Engineer: The site on this WYL domain-containing protein from Microvirga mixes exposed hydrophobic side chains with charged ones, so a binder must cover the greasy patches while accommodating the charges beside them. Our minibinder has 63 residues.

The target sequence is MTNHATTLLQHGRNAPNQERIEGNWHVYPFDGALEIDYVDQAGNPTRRWVIARELKVGPGKMLLGGIDMSDDGYRGFRVDRIERLEDAETGLVVDRNILDWLMKRAERQAKERRKALQRV

The starting binder is SQTAEEGVIEFKKKYSPEIFRAFIRFFLAYESEYDDSGLGLKWLFFQAKDEFLEIARAKGLVQ

The predicted pose of the binder on its target:
Amino acid sequence: MTNHATTLLQHGRNAPNQERIEGNWHVYPFDGALEIDYVDQAGNPTRRWVIARELKVGPGKMLLGGIDMSDDGYRGFRVDRIERLEDAETGLVVDRNILDWLMKRAERQAKERRKALQRV
Amino acid sequence: SQTAEEGVIEFKKKYSPEIFRAFIRFFLAYESEYDDSGLGLKWLFFQAKDEFLEIARAKGLVQ
């Protein structure tokens, strides 16, 4: 086996890069470093940094899955509770139509992963 | 003691937006190399930061 780091660089962070089904969830790969304004379960506004890994779409809700950088914990963030996000790689701030933006980015990333595999 | 989040916040305050974005790209590539080695995101963040800054200093991009 090639070293783990080389394998990940060739195929992205968590190959395979396809959507999947987990119970009632459709799970889409997603990668990014995002700062989000998030309303927690108690209704308190918070701001946190997240290393995003997946977007989960289920009945009546959607979750942005990723690592909370404050404690390294993997969490599902309800997309309807995200009021604003900033994409750290570009500096772009998104404060409306956030689910649409997330889905389009996931689709774009899937296309780029397919292109990267074809060039190897 | 210092969390990866506190480190990101400090880095963003200290350096230009261009340097910050370059660091984030470096860190994401760095982190993908070591996803299962028992190393936490915090350790990887500060290792990546130190390595990035050493490279950036060598190129004259930071002090």

Analyst: The structures and binding effects here are all model predictions, and experiments might show something different. The binder's three helices lie against the target's strands and loops, around target W49, I51, M69 and A88. Each variant is compared with the reference, meaning the best design so far.

Engineer: If I24F/F45I is made, does binding suffer?

Analyst: Yes, predicted binding suffers badly. Binder I24 in helix 2 rests on target A88, and binder F45 in helix 3 on target M69. The variant has no reliable placement. One site may be crowded and the other underfilled, but the effects cannot be separated.

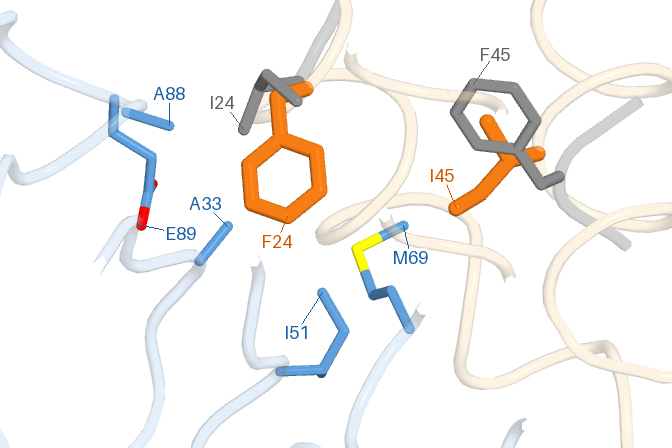
I24F/F45I laid onto the reference pose near target A33, I51, M69, A88 and E89, with old side chains gray, new ones orange and target residues blue. These views use one predicted model apiece and draw its polar contacts as dashes; the discussion ignores those that don't recur across predictions.

Engineer: Label R21F/E31R as gain, loss or neutral.

Analyst: A large predicted loss, with no dependable pose. In helix 2, binder R21 lies against target E89 and T90, while binder E31 forms a salt bridge with target R53. The swaps remove a positive charge near an acid and put one near an arginine, and either could hurt.

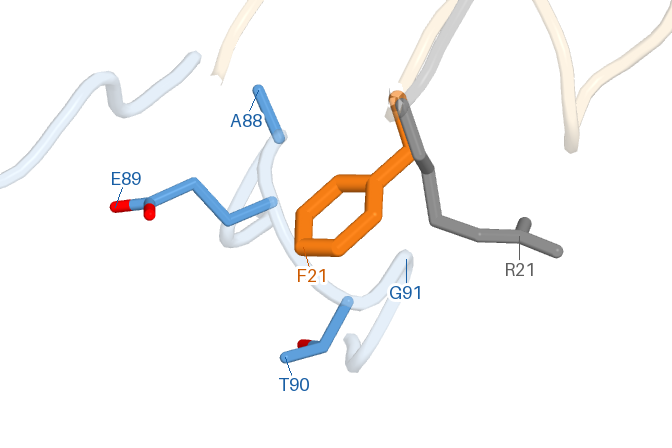
R21F overlaid on the reference pose beside target A88, E89, T90 and G91.

Engineer: Is I9M/R25I expected to keep, gain or lose binding?

Analyst: It is expected to lose a great deal. Binder I9 in helix 1 only grazes target W49, whereas binder R25 in helix 2 hydrogen-bonds to the backbone of target E89. An isoleucine side chain cannot make that bond, a plausible cause, though the variant's pose is unresolved and I9M may contribute.

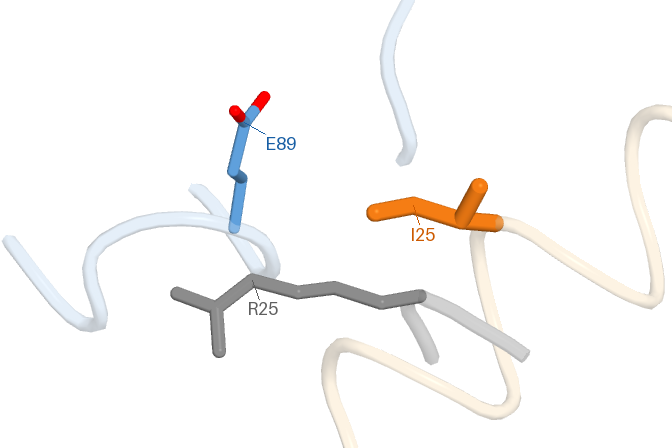
R25I beside target E89.

Engineer: Would L28W/D35M be a gain or a loss?

Analyst: A large computed loss, leaving the docking uncertain. Binder L28 in helix 2 fits among target A33, I51 and E89, and binder loop residue D35 just brushes target R13. Tryptophan may be too bulky for the leucine's niche, although the pair does not isolate it.

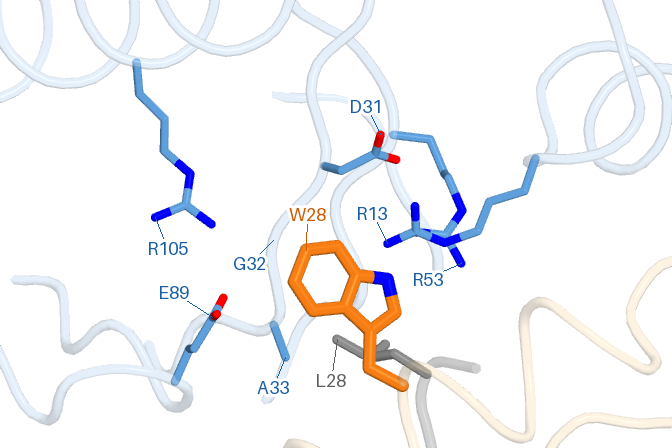
L28W among target G32, A33, R53 and E89.

Engineer: Does binding suffer with I24V/E33M?

Analyst: Yes, modelled binding falls, and no clear pose emerges. Both sit in helix 2, where binder E33 has no steady partner. Valine shortens the side chain that meets target A88, which may loosen the packing, but E33M could share the blame.

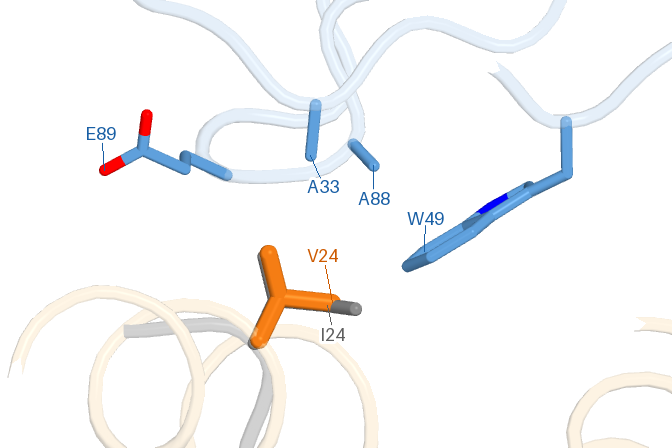
I24V near target A33, W49, A88 and E89.

Engineer: How would you label F27L: gain, loss or neutral?

Analyst: A predicted loss. Binder F27 in helix 2 only skims target I51 and M69, yet with leucine the binder cannot be placed reliably. Such light contacts do not explain the result.

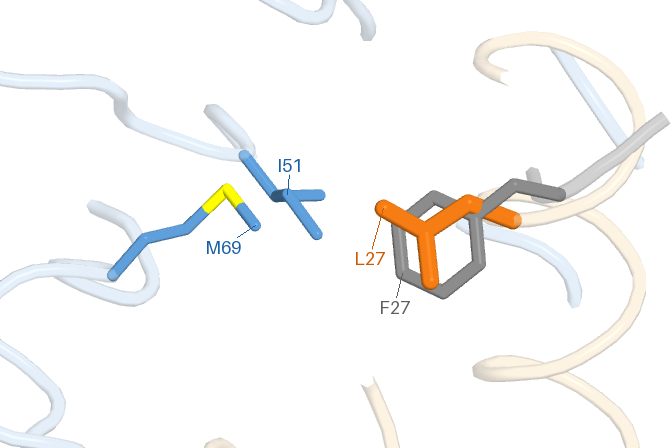
F27L beside target I51 and M69.

Engineer: Should E5Y keep, gain or lose binding?

Analyst: It is predicted to lose heavily. Binder E5 in helix 1 lies against target W49, M69 and S70, hydrogen-bonds to the W49 backbone, and pairs its own backbone with that of M69. Tyrosine removes a like charge near target D68 but yields no trustworthy pose, suggesting that glutamate's fit outweighs the repulsion.

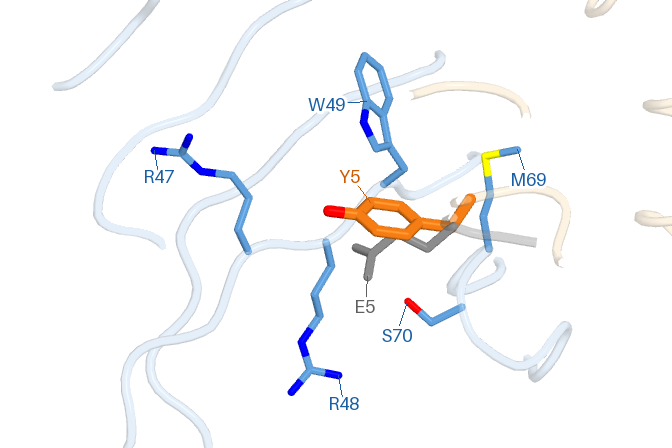
E5Y near target R47, R48, W49, M69 and S70.

Engineer: Is I24H/L28H a gain or a loss?

Analyst: A computed loss, with no settled binding mode. These neighbouring turns of helix 2 cover target A88, A33 and I51. Polar histidine rings probably suit that nonpolar surface less well than isoleucine and leucine do.

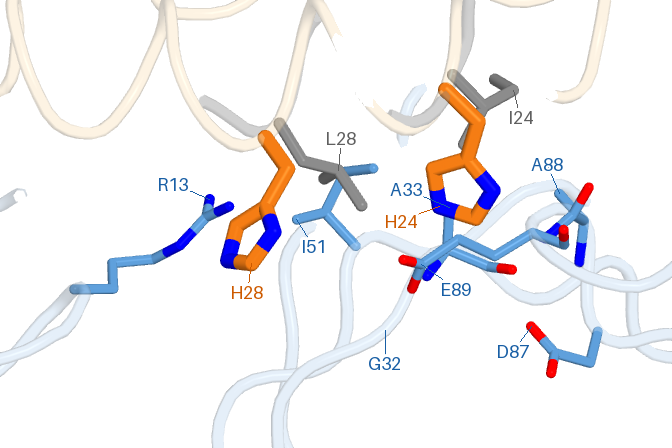
I24H/L28H laid onto the reference pose near target A33, I51, A88 and E89.

Engineer: If G40S is made, does binding suffer?

Analyst: No, predicted binding improves greatly, and this variant becomes the reference. Binder position 40, in the loop before helix 3, makes only glancing contact with target D72 as either glycine or serine, so contacts do not explain the gain. Serine may restrict the loop to a useful shape.

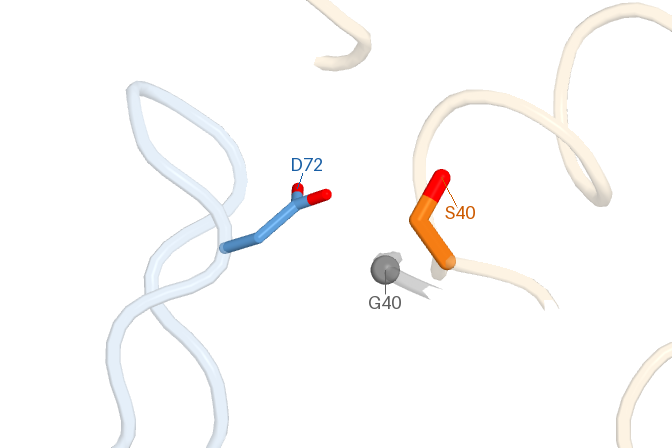
G40S beside target D72.

Engineer: Classify I24N/R25Y as gain, loss or neutral.

Analyst: A large predicted loss, without a credible pose. Binder I24 now touches target A88 and E89, and binder R25 still bonds to the E89 backbone. Asparagine puts a polar amide at a packing position, while tyrosine may be unable to reproduce arginine's bond.

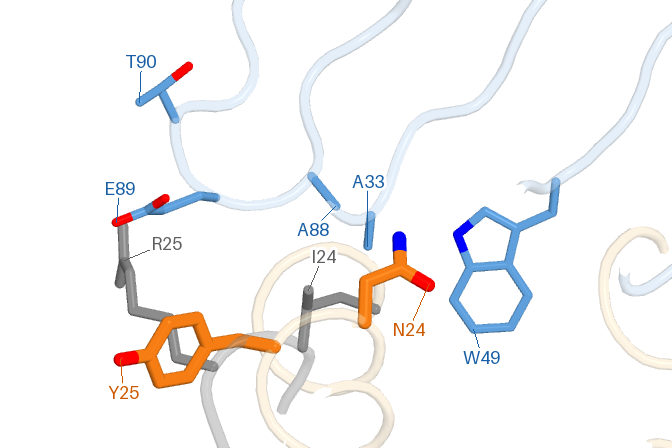
I24N/R25Y near target A33, W49, A88, E89 and T90.

Engineer: Is L28E likely to keep, gain or lose binding?

Analyst: It is expected to lose badly, and its placement becomes uncertain. Glutamate brings a negative charge to where leucine meets target A33, I51 and E89. Burying that charge beside another acid is probably costly.

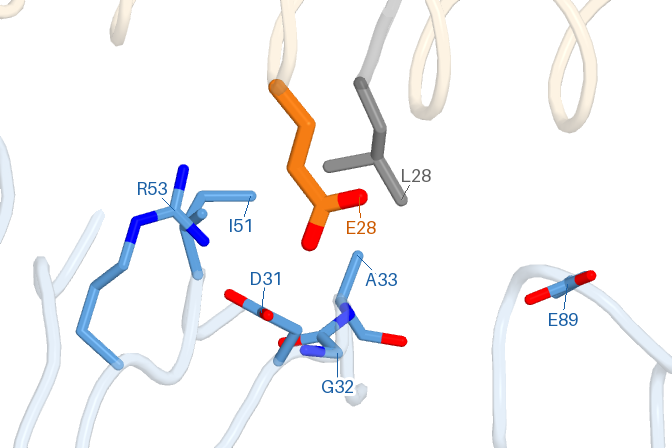
L28E among target D31, A33, I51, R53 and E89.

Engineer: Would E31L/W43E be a gain or a loss?

Analyst: A predicted gain, and both swaps join G40S in the reference. Binder position 31 trades its salt bridge with target R53 for leucine packing against target I51. Binder position 43, in helix 3, has no steady target contact before or after.

Elsewhere, binder F27 moves from target I51 to M69, binder D35 gains a hydrogen bond to target N14, and binder I24 and L41 release target E89 and I51, respectively. Hydrophobic cover may be worth more than the salt bridge, but neither swap can take the credit alone.

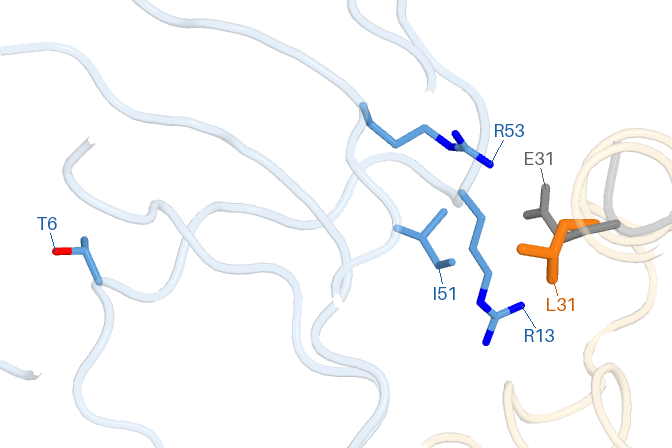
E31L near target T6, R13, I51 and R53.

Engineer: Does binding suffer with A4P?

Analyst: Yes, severely in the prediction. Binder position 4 in helix 1 only grazes target M69 either way, but binder T3 loses target S70, and binder L39 loses its backbone hydrogen bond to target R13. Proline may reshape the start of the helix and disturb how the binder sits.

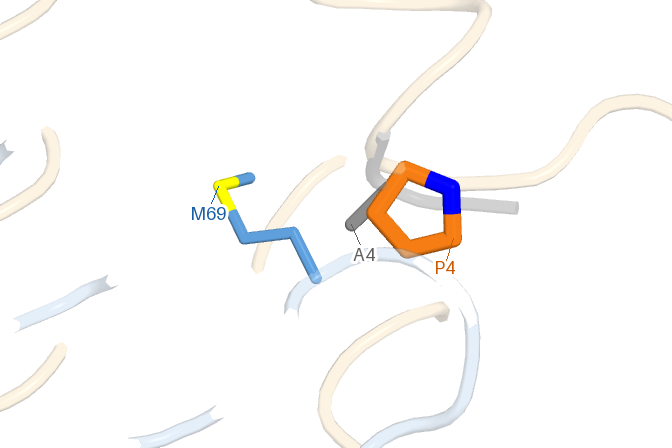
A4P beside target M69.

Engineer: Label L28A as gain, loss or neutral.

Analyst: A large computed loss. Alanine gives up leucine's packing against target A33, I51 and E89, making a backbone hydrogen bond to target R53 instead. Binder D35 and L41 pick up target G12 and I67, respectively, but apparently nothing compensates for the underfilled niche.

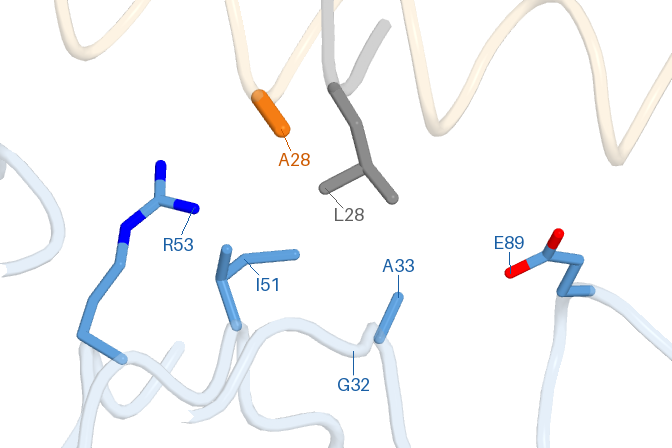
L28A among target G32, A33, I51, R53 and E89.

Engineer: Is F20M/L28H expected to keep, gain or lose binding?

Analyst: It is expected to lose substantially. Binder position 20 in helix 2 still touches target W49 as methionine. Binder H28 hydrogen-bonds to target D31 and E89 but leaves A33 and I51, and binder K12 loses its salt bridge with target E86. The new polar bonds seem a poor exchange for leucine's packing, though F20M may also cost something.

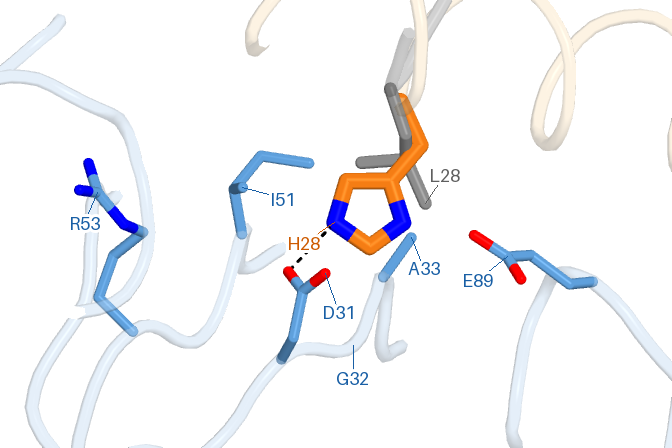
L28H among target D31, G32, A33, I51 and E89.

Engineer: Is F27L/D35A a gain or a loss?

Analyst: A modelled gain, and both swaps enter the reference. Binder position 27 lets go of target M69. In the binder's loop, D35 had hydrogen bonds to target R13 and N14, whereas A35 nestles against target L9, Q10 and R13 and bonds through its backbone to Q10.

The pose shifts too. Binder L41 regains target I51 as binder L28 leaves it for target G32, and binder L39 and L41 lose backbone bonds to target R13 and D72. A small nonpolar residue may let the loop settle onto the target's helix. Since F27L alone is unfavorable in the starting design, D35A is the likelier contributor, but the background differs.

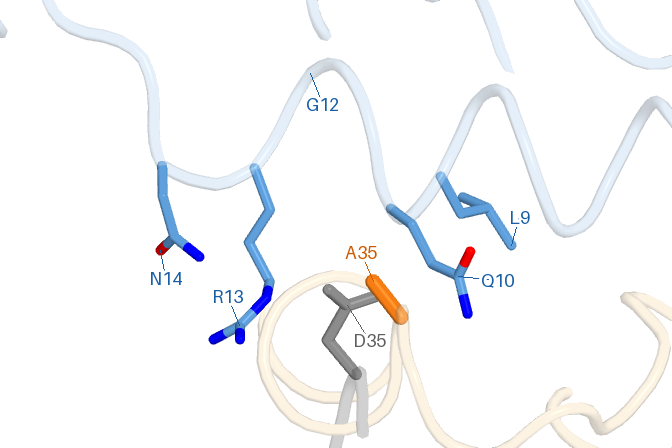
D35A near target L9, Q10, G12, R13 and N14.

Engineer: If R25K/A35T is made, does binding suffer?

Analyst: No, predicted binding holds about steady, and the reference stays. Binder K25 touches target E89 without arginine's hydrogen bond, and binder T35 keeps target R13 but loses L9 and Q10. The contacts do not explain why this costs so little.

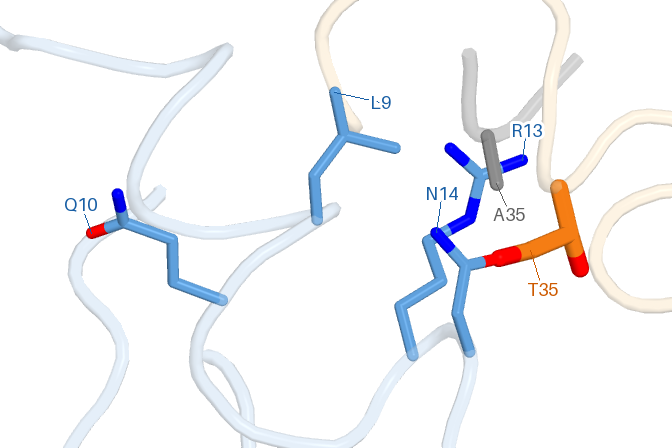
A35T near target L9, Q10, R13 and N14.

Engineer: Would A4I/S32W be a gain or a loss?

Analyst: A large predicted loss, with no convincing pose. Binder A4 rests on target M69, and binder S32 in helix 2 makes a backbone hydrogen bond to target R13. Both swaps add bulk where the chains come close, so either may cause crowding.

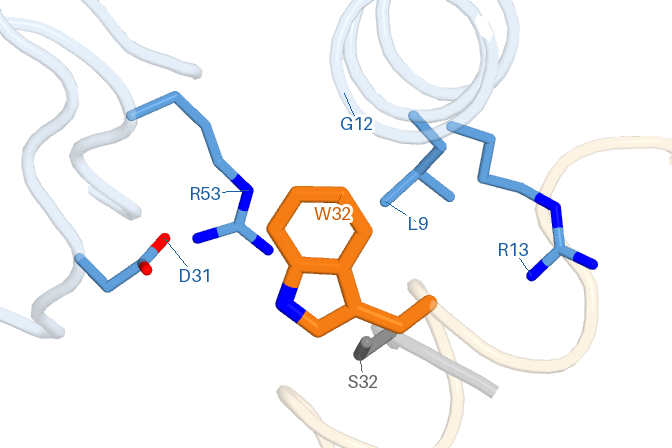
S32W near target L9, G12, R13, D31 and R53.

Engineer: Which design is best overall?

Analyst: The one carrying F27L/E31L/D35A/G40S/W43E. It is predicted to bind far better than the start, with a confidently modelled interface.

Its sequence is SQTAEEGVIEFKKKYSPEIFRAFIRFLLAYLSEYADSGLSLKELFFQAKDEFLEIARAKGLVQ

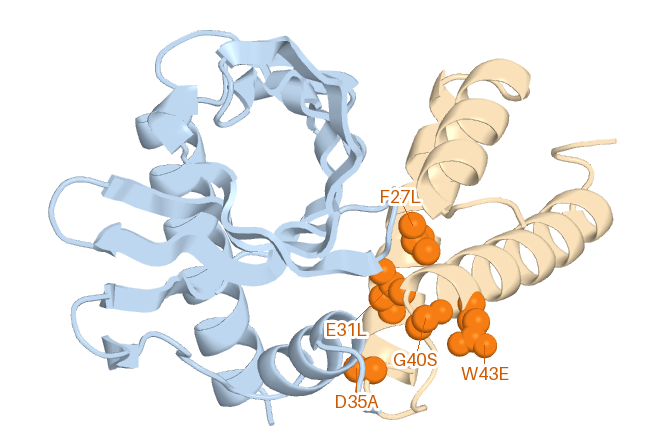
The whole final complex, with the target pale blue, the binder pale orange and side chains that differ from the start as orange spheres.

Engineer: What does this target want from a binder?

Analyst: The predictions favor hydrophobic cover of target W49 and M69 by binder V8, I9, F20 and F45, and medium aliphatic side chains at binder 24 and 28 against target A88 and A33. Single swaps give the clearest support to leucine at binder 28, hydrogen-bonding glutamate at 5 and serine at 40.

Paired swaps suggest leucine at binder 31 against target I51, a small uncharged residue at binder 35 against the target's helix, and basic residues at binder 21 and 25 near target E89. The predictions disfavor an acid or a much smaller residue at binder 28, proline at 4 and tyrosine at 5. Less certainly, they also disfavor polar groups at 24 and extra bulk at 4, 24, 28 or 32.